Biochemist: The target is a universal stress protein from an Actinomycetes bacterium.

Target sequence: MVNETGSSRRILVVANETLDGDAIHEVLASRHLEAGGVQAFVVAPALNSRLRHWASDIDRARREAERRLRRCIERLELEGITAQGWVGDSNPMQALTDALQITKVDEVLIATHPEGRSNWLERGLVDRARAAVDLPLMHVVVDTTPHVAVLAGRAA

Starting minibinder: SEKEELLAYLAEIMKTTKKQIAKAEEQLKNTSDEKMRAKLEKYLKHLKADLEETTEQYEAIKNR

Predicted complex (target, then binder):
């Protein structure tokens, strides 16, 4: 395998609100240096359960996800990381499995808010993804104060 | 309450966006490559527009 000599490592990122945080970019930048290059594939599930009542208009929820995705991709490219992405199914587990069917990747990164502030963690997303996916999986917790990335094996 | 949670969520987005703006403005000060500067300016433009929109959403919810 030629990952150390120039092969890009293809990483699927599953995140919505956390796309705006620094933690995802710090983790991807670190992998970019370690692996001799990273190619990011970002899927943003369309709905966030905290906004369900406010964003009952499905088109509004989709536009918000597209906006976050655009900012994330633009920032990754400013950092030298090739990126592309799309808005996926509102169910994050479905968005993950759909993405794996259409994009070959080497790893998965799931970013959530800390436990207690994350509907994804309350519904067991990371545990379910680890059980269903035969690829290395990183879980990144995005905390607003202080902002410290927490890598795989430590749920908030 | 649900309203308070939504306001806290929007406030967090505004805080994050303001940090991103400040960081990108600092990067722009230190960037001389014209292509990179153009990308940074586009990114800044989008960030500022997003902050304005999120602020409007926050105020609309607060006043309901």

Structural biologist: Every structure and outcome here is a computed prediction, with no experimental confirmation.

Biochemist: In the binder, Q27 on helix 1 has no steady contact, while E53 on helix 2 forms a salt bridge with the target's R67. What's the predicted binding outcome of Q27R with E53D?

Structural biologist: An improvement, making this variant the parent. R27 pairs with the target's E79 and hydrogen-bonds to the L78 backbone. The shorter D53 keeps its salt bridge and also packs against R67. Either substitution could be responsible.

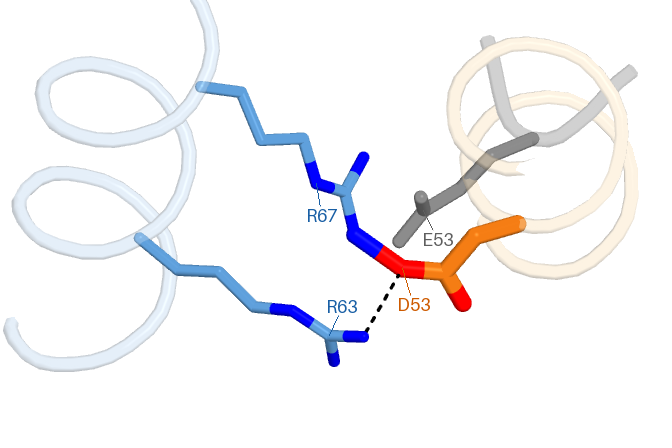
E53D beside target R63 and R67, with the old side chain gray, the new one orange and target residues blue. These views use one predicted model apiece and draw its polar contacts as dashes; the text follows the consensus of the predictions, so the two can differ.

Biochemist: The binder's D50, on helix 2, pairs with target R67, R70 and R71, and D53 with R67. With D50N and D53N, should we expect improvement?

Structural biologist: No, expect a steep decline, with no reliable docking. Asparagine preserves size but removes charge, so this arginine cluster probably needs an acidic partner.

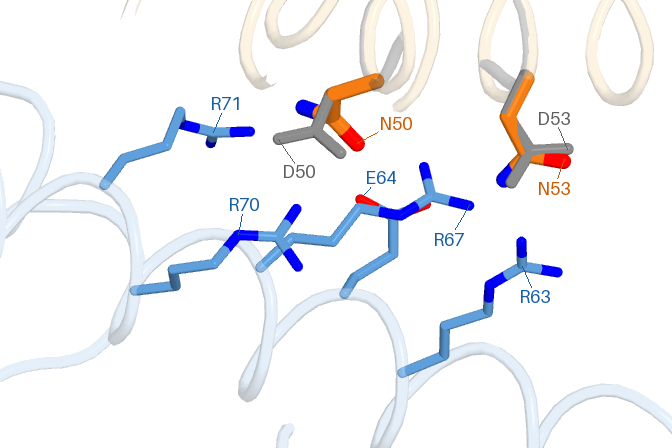
D50N and D53N overlaid on the parent's pose, near target R67, R70 and R71.

Biochemist: On helix 2, Y43 rests against target R71, E74, R75 and L78, while H46 touches R70 and hydrogen-bonds to E74. What do Y43E and H46Q do to predicted binding?

Structural biologist: It becomes much weaker, with no dependable placement. Both rings disappear and an acid would sit near E74, though their effects can't be separated.

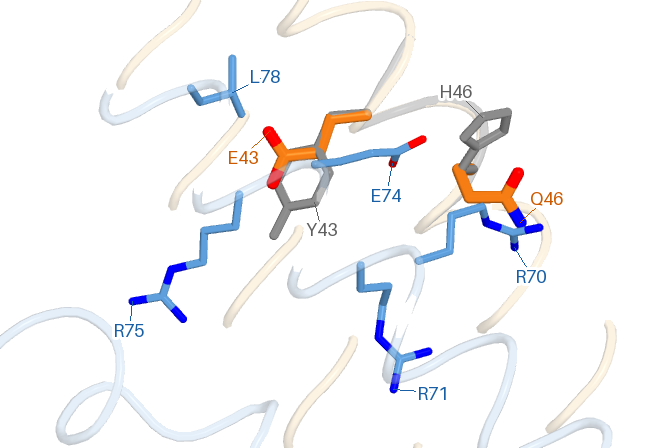
Y43E and H46Q overlaid on the parent's pose, near target R70, R71, E74, R75 and L78.

Biochemist: What's the predicted outcome of Y43W with D50N, changing that same tyrosine and the aspartate facing the arginines?

Structural biologist: A large reduction, and the binding position is uncertain. Tryptophan may be too bulky, or losing the charge may be enough.

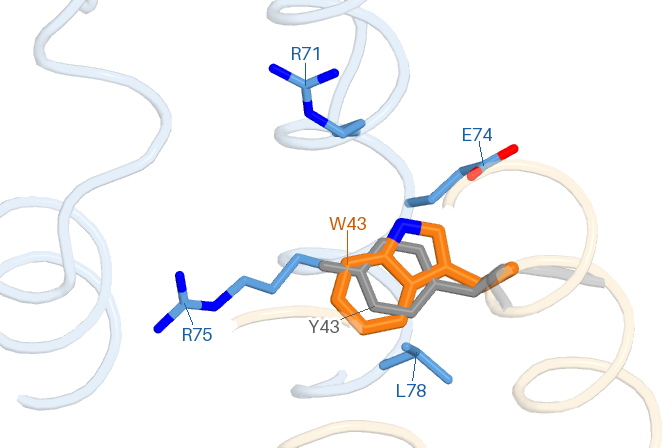
Y43W overlaid on the parent's pose, near target R71, E74, R75 and L78.

Biochemist: Should we expect H46Y alone to improve on the histidine's contacts with target R70 and E74?

Structural biologist: No, expect a sharp decline, without a convincing complex. The longer tyrosine probably can't reproduce histidine's fit and hydrogen bond to E74.

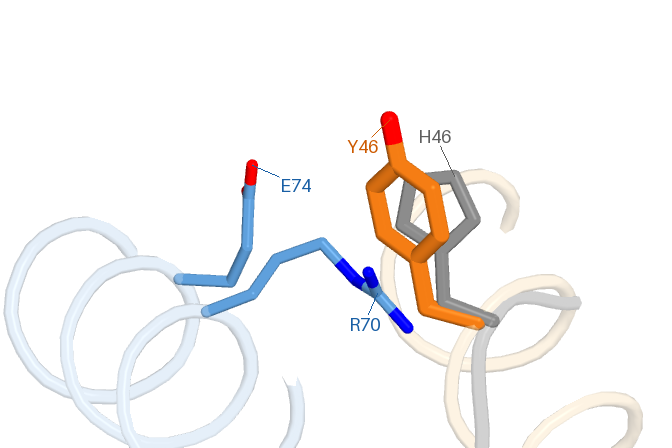
H46Y beside target R70 and E74.

Biochemist: What consequence does D53S, replacing an acid paired with target R67, have for modelled binding?

Structural biologist: Essentially none, so the parent stays. Serine hydrogen-bonds to R67, suggesting that charge is optional here while D50 remains.

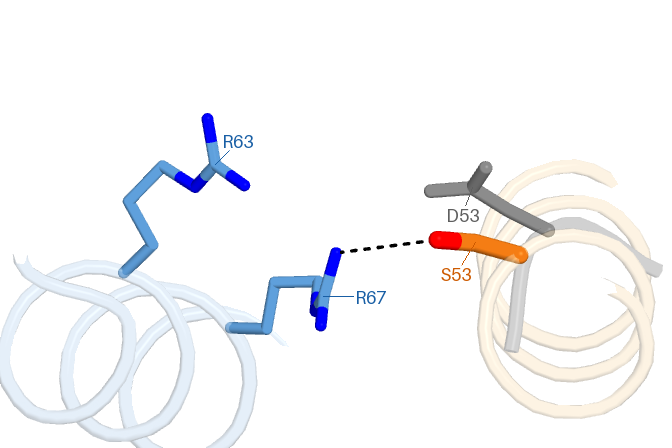
D53S beside target R63 and R67.

Biochemist: The binder's R27 engages target E79 and the L78 backbone. What's the predicted outcome of R27D?

Structural biologist: No meaningful shift, and we keep R27. Aspartate makes no steady contact, and the binder's K23 loses its salt bridge to D22, while T17 gains a hydrogen bond to R71. The E79 pairing seems dispensable.

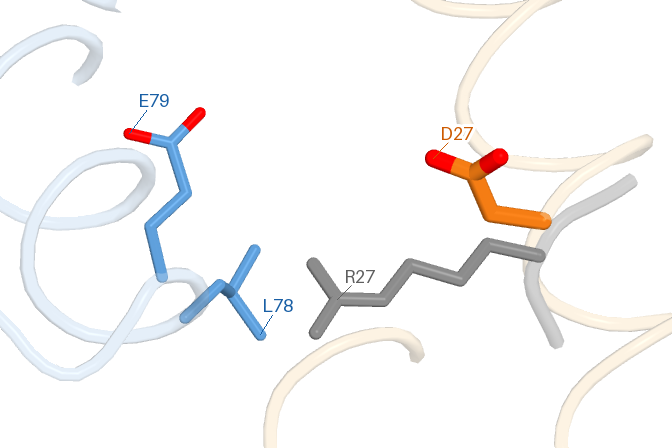
R27D beside target L78 and E79.

Biochemist: Y43 covers the target helix from R71 to L78, and Q57, further along binder helix 2, hydrogen-bonds to R60. Should we expect Y43N with Q57I to help?

Structural biologist: No, expect a large decline, with no trustworthy arrangement. Asparagine offers less packing surface and isoleucine's side chain can't hydrogen-bond, so either could hurt.

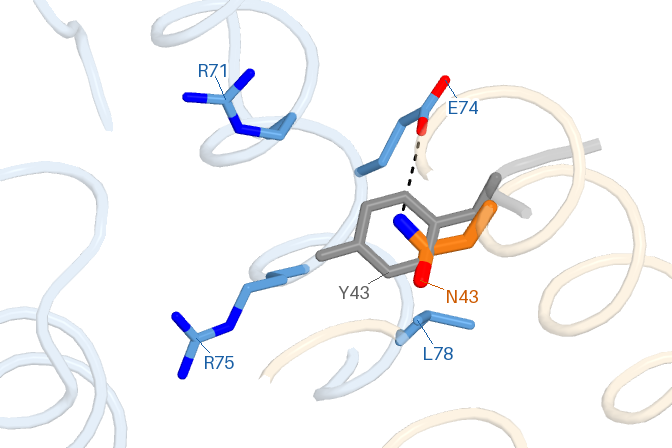
Y43N beside target R71, E74, R75 and L78.

Biochemist: And what does Y43H alone, on that same patch, do to predicted binding?

Structural biologist: It becomes stronger, and this is the new parent. H43 packs against E74 and L78 and adds a hydrogen bond to E74. A compact ring that can donate to this acid appears to suit the site.

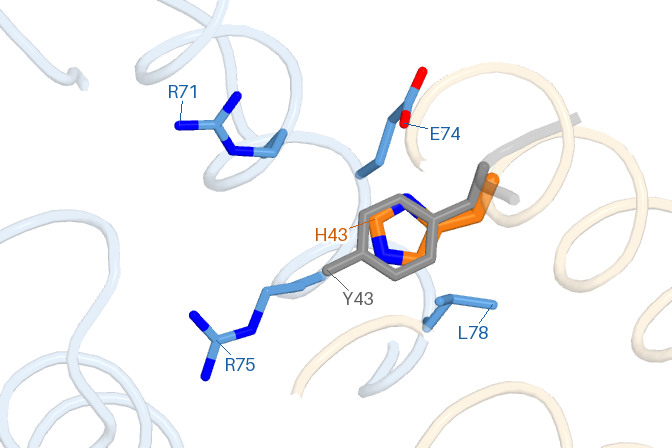
Y43H beside target R71, E74, R75 and L78.

Biochemist: The binder's E2, at the start of helix 1, grazes target H53, and its D53 pairs with R67. What's the predicted outcome of E2K with D53E?

Structural biologist: A reduction. K2 lies against the target's H53 and W54, and E53 keeps the salt bridge, so the contacts don't explain the loss.

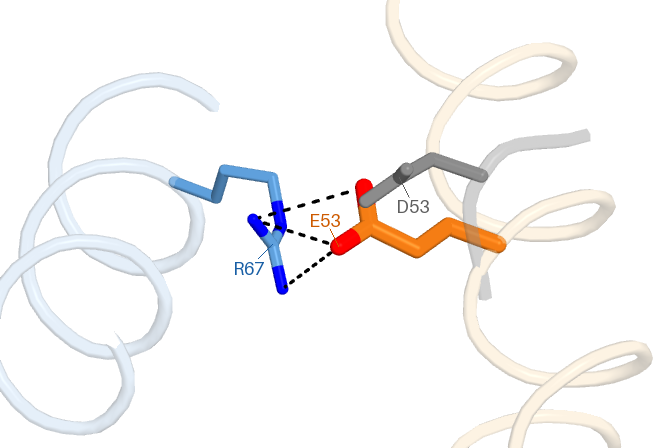
D53E beside target R67.

Biochemist: R27 contacts target L78 and E79, while D50 touches R67 and pairs with R70 and R71. Should we expect improvement from R27Q with D50I?

Structural biologist: No, expect a severe decline, with no settled docking. The starting design tolerates Q27, so I suspect the hydrophobic isoleucine, which would leave the arginines without their acid.

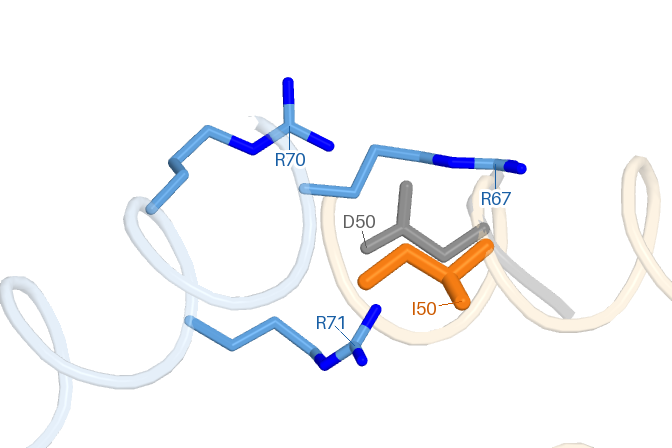
D50I overlaid on the parent's pose, near target R67, R70 and R71.

Biochemist: E2 only brushes target H53, and L47 on helix 2 leans on R71. How do E2S and L47K affect predicted binding?

Structural biologist: It becomes far weaker, with no credible placement. Lysine would put positive charge beside R71, a plausible cause, though E2S may contribute.

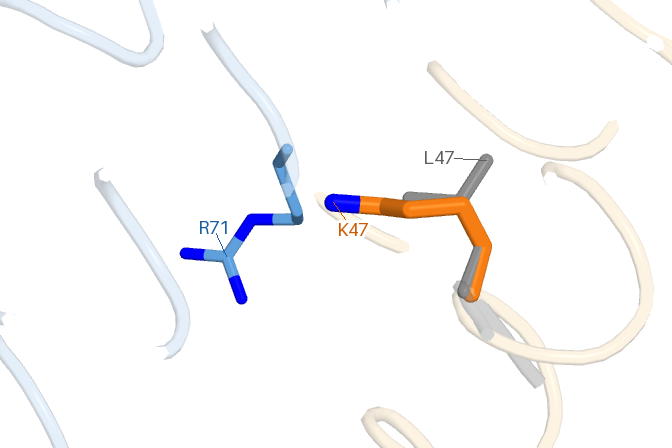
L47K overlaid on the parent's pose, near target R71.

Biochemist: What's the predicted outcome of R27Y, replacing the arginine at target L78 and E79?

Structural biologist: A large reduction, and the complex is poorly defined. Since aspartate is tolerated in an earlier parent, the bulky ring is a likelier problem than the lost salt bridge.

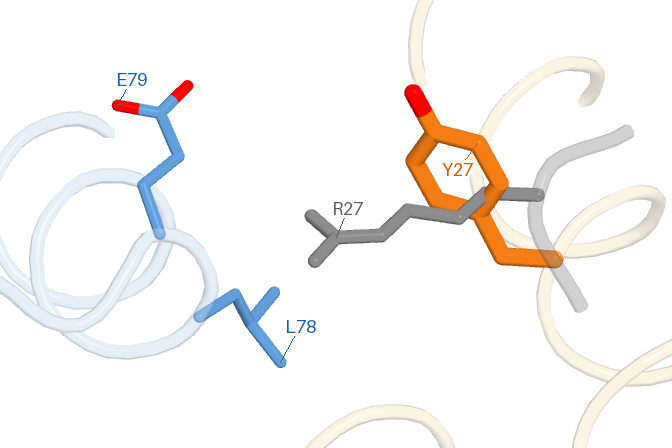
R27Y beside target L78 and E79.

Biochemist: T16 on helix 1 touches target D20, and L40 on helix 2 touches L78. Should we expect T16I with L40A to help?

Structural biologist: Yes, improvement is expected, and both carry forward. I16 still meets D20, while A40 hardly reaches L78. Elsewhere, the binder's E12 gains packing on P146 and T17 a hydrogen bond to R71. The helices may settle better, but neither substitution is isolated.

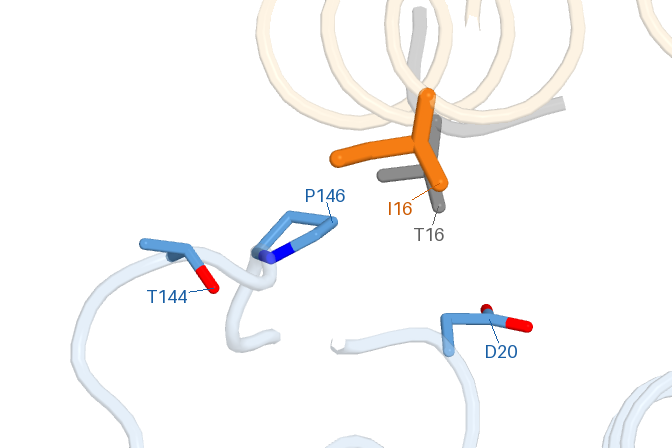
T16I beside target D20, T144 and P146.

Biochemist: D53 pairs with target R67, which Q57 just skims. What do D53P and Q57K do to modelled binding?

Structural biologist: It becomes much weaker. P53 makes no steady contact, and K57 sits against the similarly charged R60. Proline may distort helix 2, and lysine probably adds repulsion.

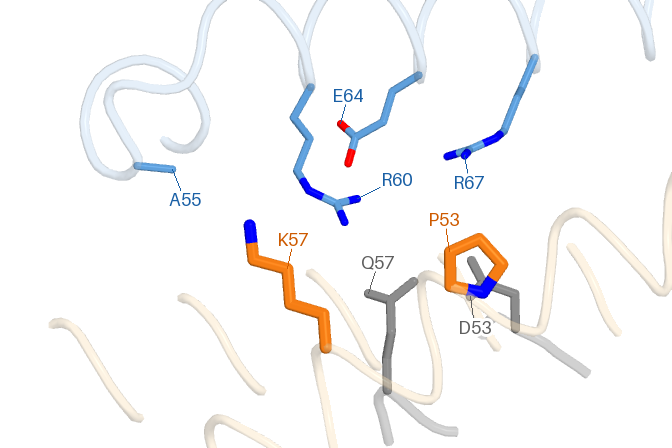
Q57K and D53P near target A55, R60, E64 and R67.

Biochemist: H43 hydrogen-bonds to target E74 and touches R71 and L78, while L47 also touches R71. What's the predicted outcome of H43V with L47F?

Structural biologist: A large reduction, with no reliable binding position. Valine gives up the hydrogen bond, and phenylalanine may crowd R71.

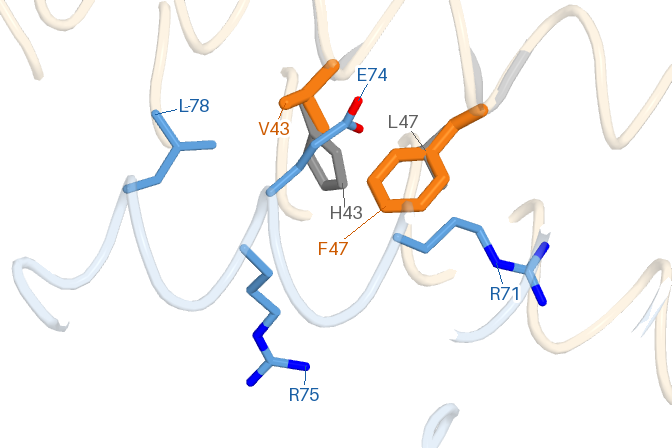
H43V and L47F overlaid on the parent's pose, near target R71, E74, R75 and L78.

Biochemist: On helix 1, Y9 touches target V148 and I16 touches D20. Should we expect improvement from Y9F with I16Y?

Structural biologist: No, expect a steep decline. F9 keeps V148, and Y16 hydrogen-bonds to the D20 backbone and reaches T145 and P146. The binder's T17 loses its bond to R71, but the contacts don't readily explain so large a drop.

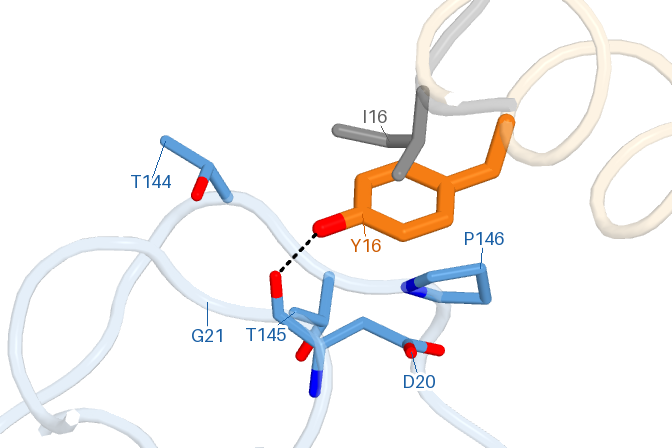
I16Y beside target D20, G21, T144, T145 and P146.

Biochemist: With D53 still paired to target R67 and Q57 scarcely touching it, what do D53S and Q57H do to predicted binding?

Structural biologist: It becomes stronger, and this variant becomes the parent. S53 hydrogen-bonds to R67 and H57 packs against R60. The binder's Y9 and Q20 also gain hydrogen bonds to E17 and D20. D53S alone is neutral in an earlier parent, which hints at histidine, whose mostly uncharged ring can lie against arginine.

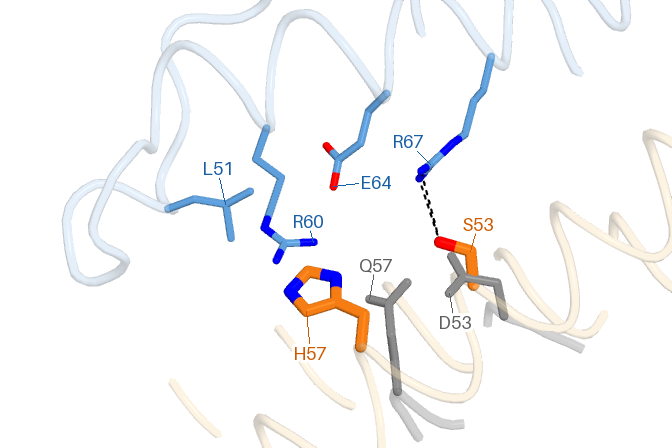
Q57H and D53S near target L51, R60, E64 and R67.

Biochemist: E41 and A49 on helix 2 have no steady target contacts. What's the predicted outcome of E41K with A49E?

Structural biologist: A reduction. Neither new residue engages the target, yet the binder's Y9 and I13 lose packing on the loop around P146. Any effect is probably indirect.

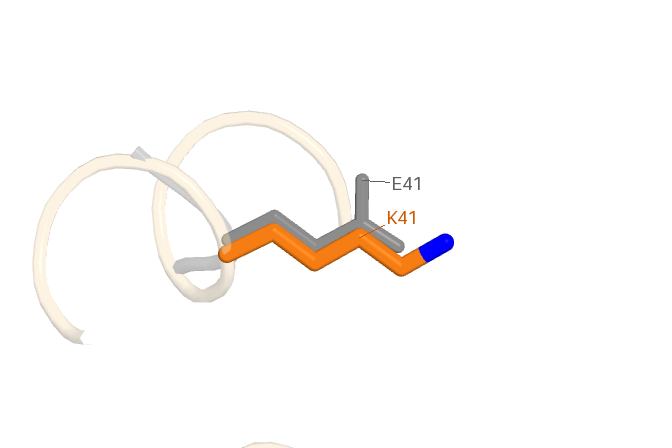
E41K, with no target residue close enough to draw.

Biochemist: Which design is best overall?

Structural biologist: The parent carrying T16I, Q27R, L40A, Y43H, E53S and Q57H. Its predicted binding is far better than the starting design's, and its interface is modelled with confidence.

Final sequence: SEKEELLAYLAEIMKITKKQIAKAEERLKNTSDEKMRAKAEKHLKHLKADLESTTEHYEAIKNR

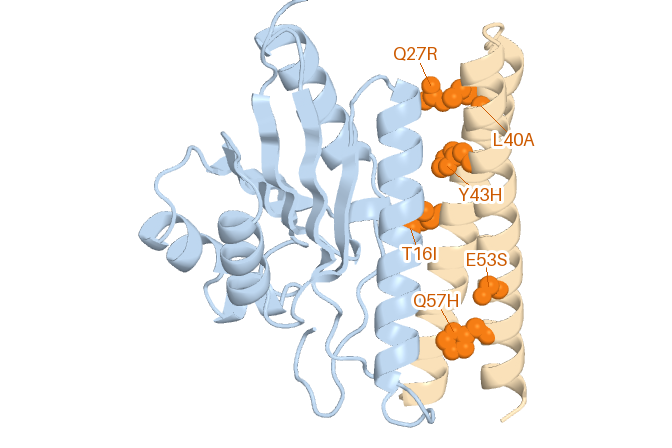
The final complex, with the target pale blue, the binder pale orange and side chains that differ from the start as orange spheres.

Biochemist: So what does this target want from a binder?

Structural biologist: The predictions favor a helix 2 matched to the target's arginine-rich helix. That means histidines at 43 and 46 donating hydrogen bonds to E74, leucine at 47 against R71, and an acid at 50 facing R70 and R71. Serine or aspartate at 53 serves R67, and histidine at 57 suits R60. On helix 1, the favored design has Y9, I13 and I16 packing on the target's loop around P146, with Y9 and Q20 hydrogen-bonding to E17 and D20.

The predictions argue against tyrosine at 27 or 46. They also disfavor removing the charge at 50, placing lysine beside the target's arginines, and putting proline in helix 2, although those changes appear only alongside other substitutions.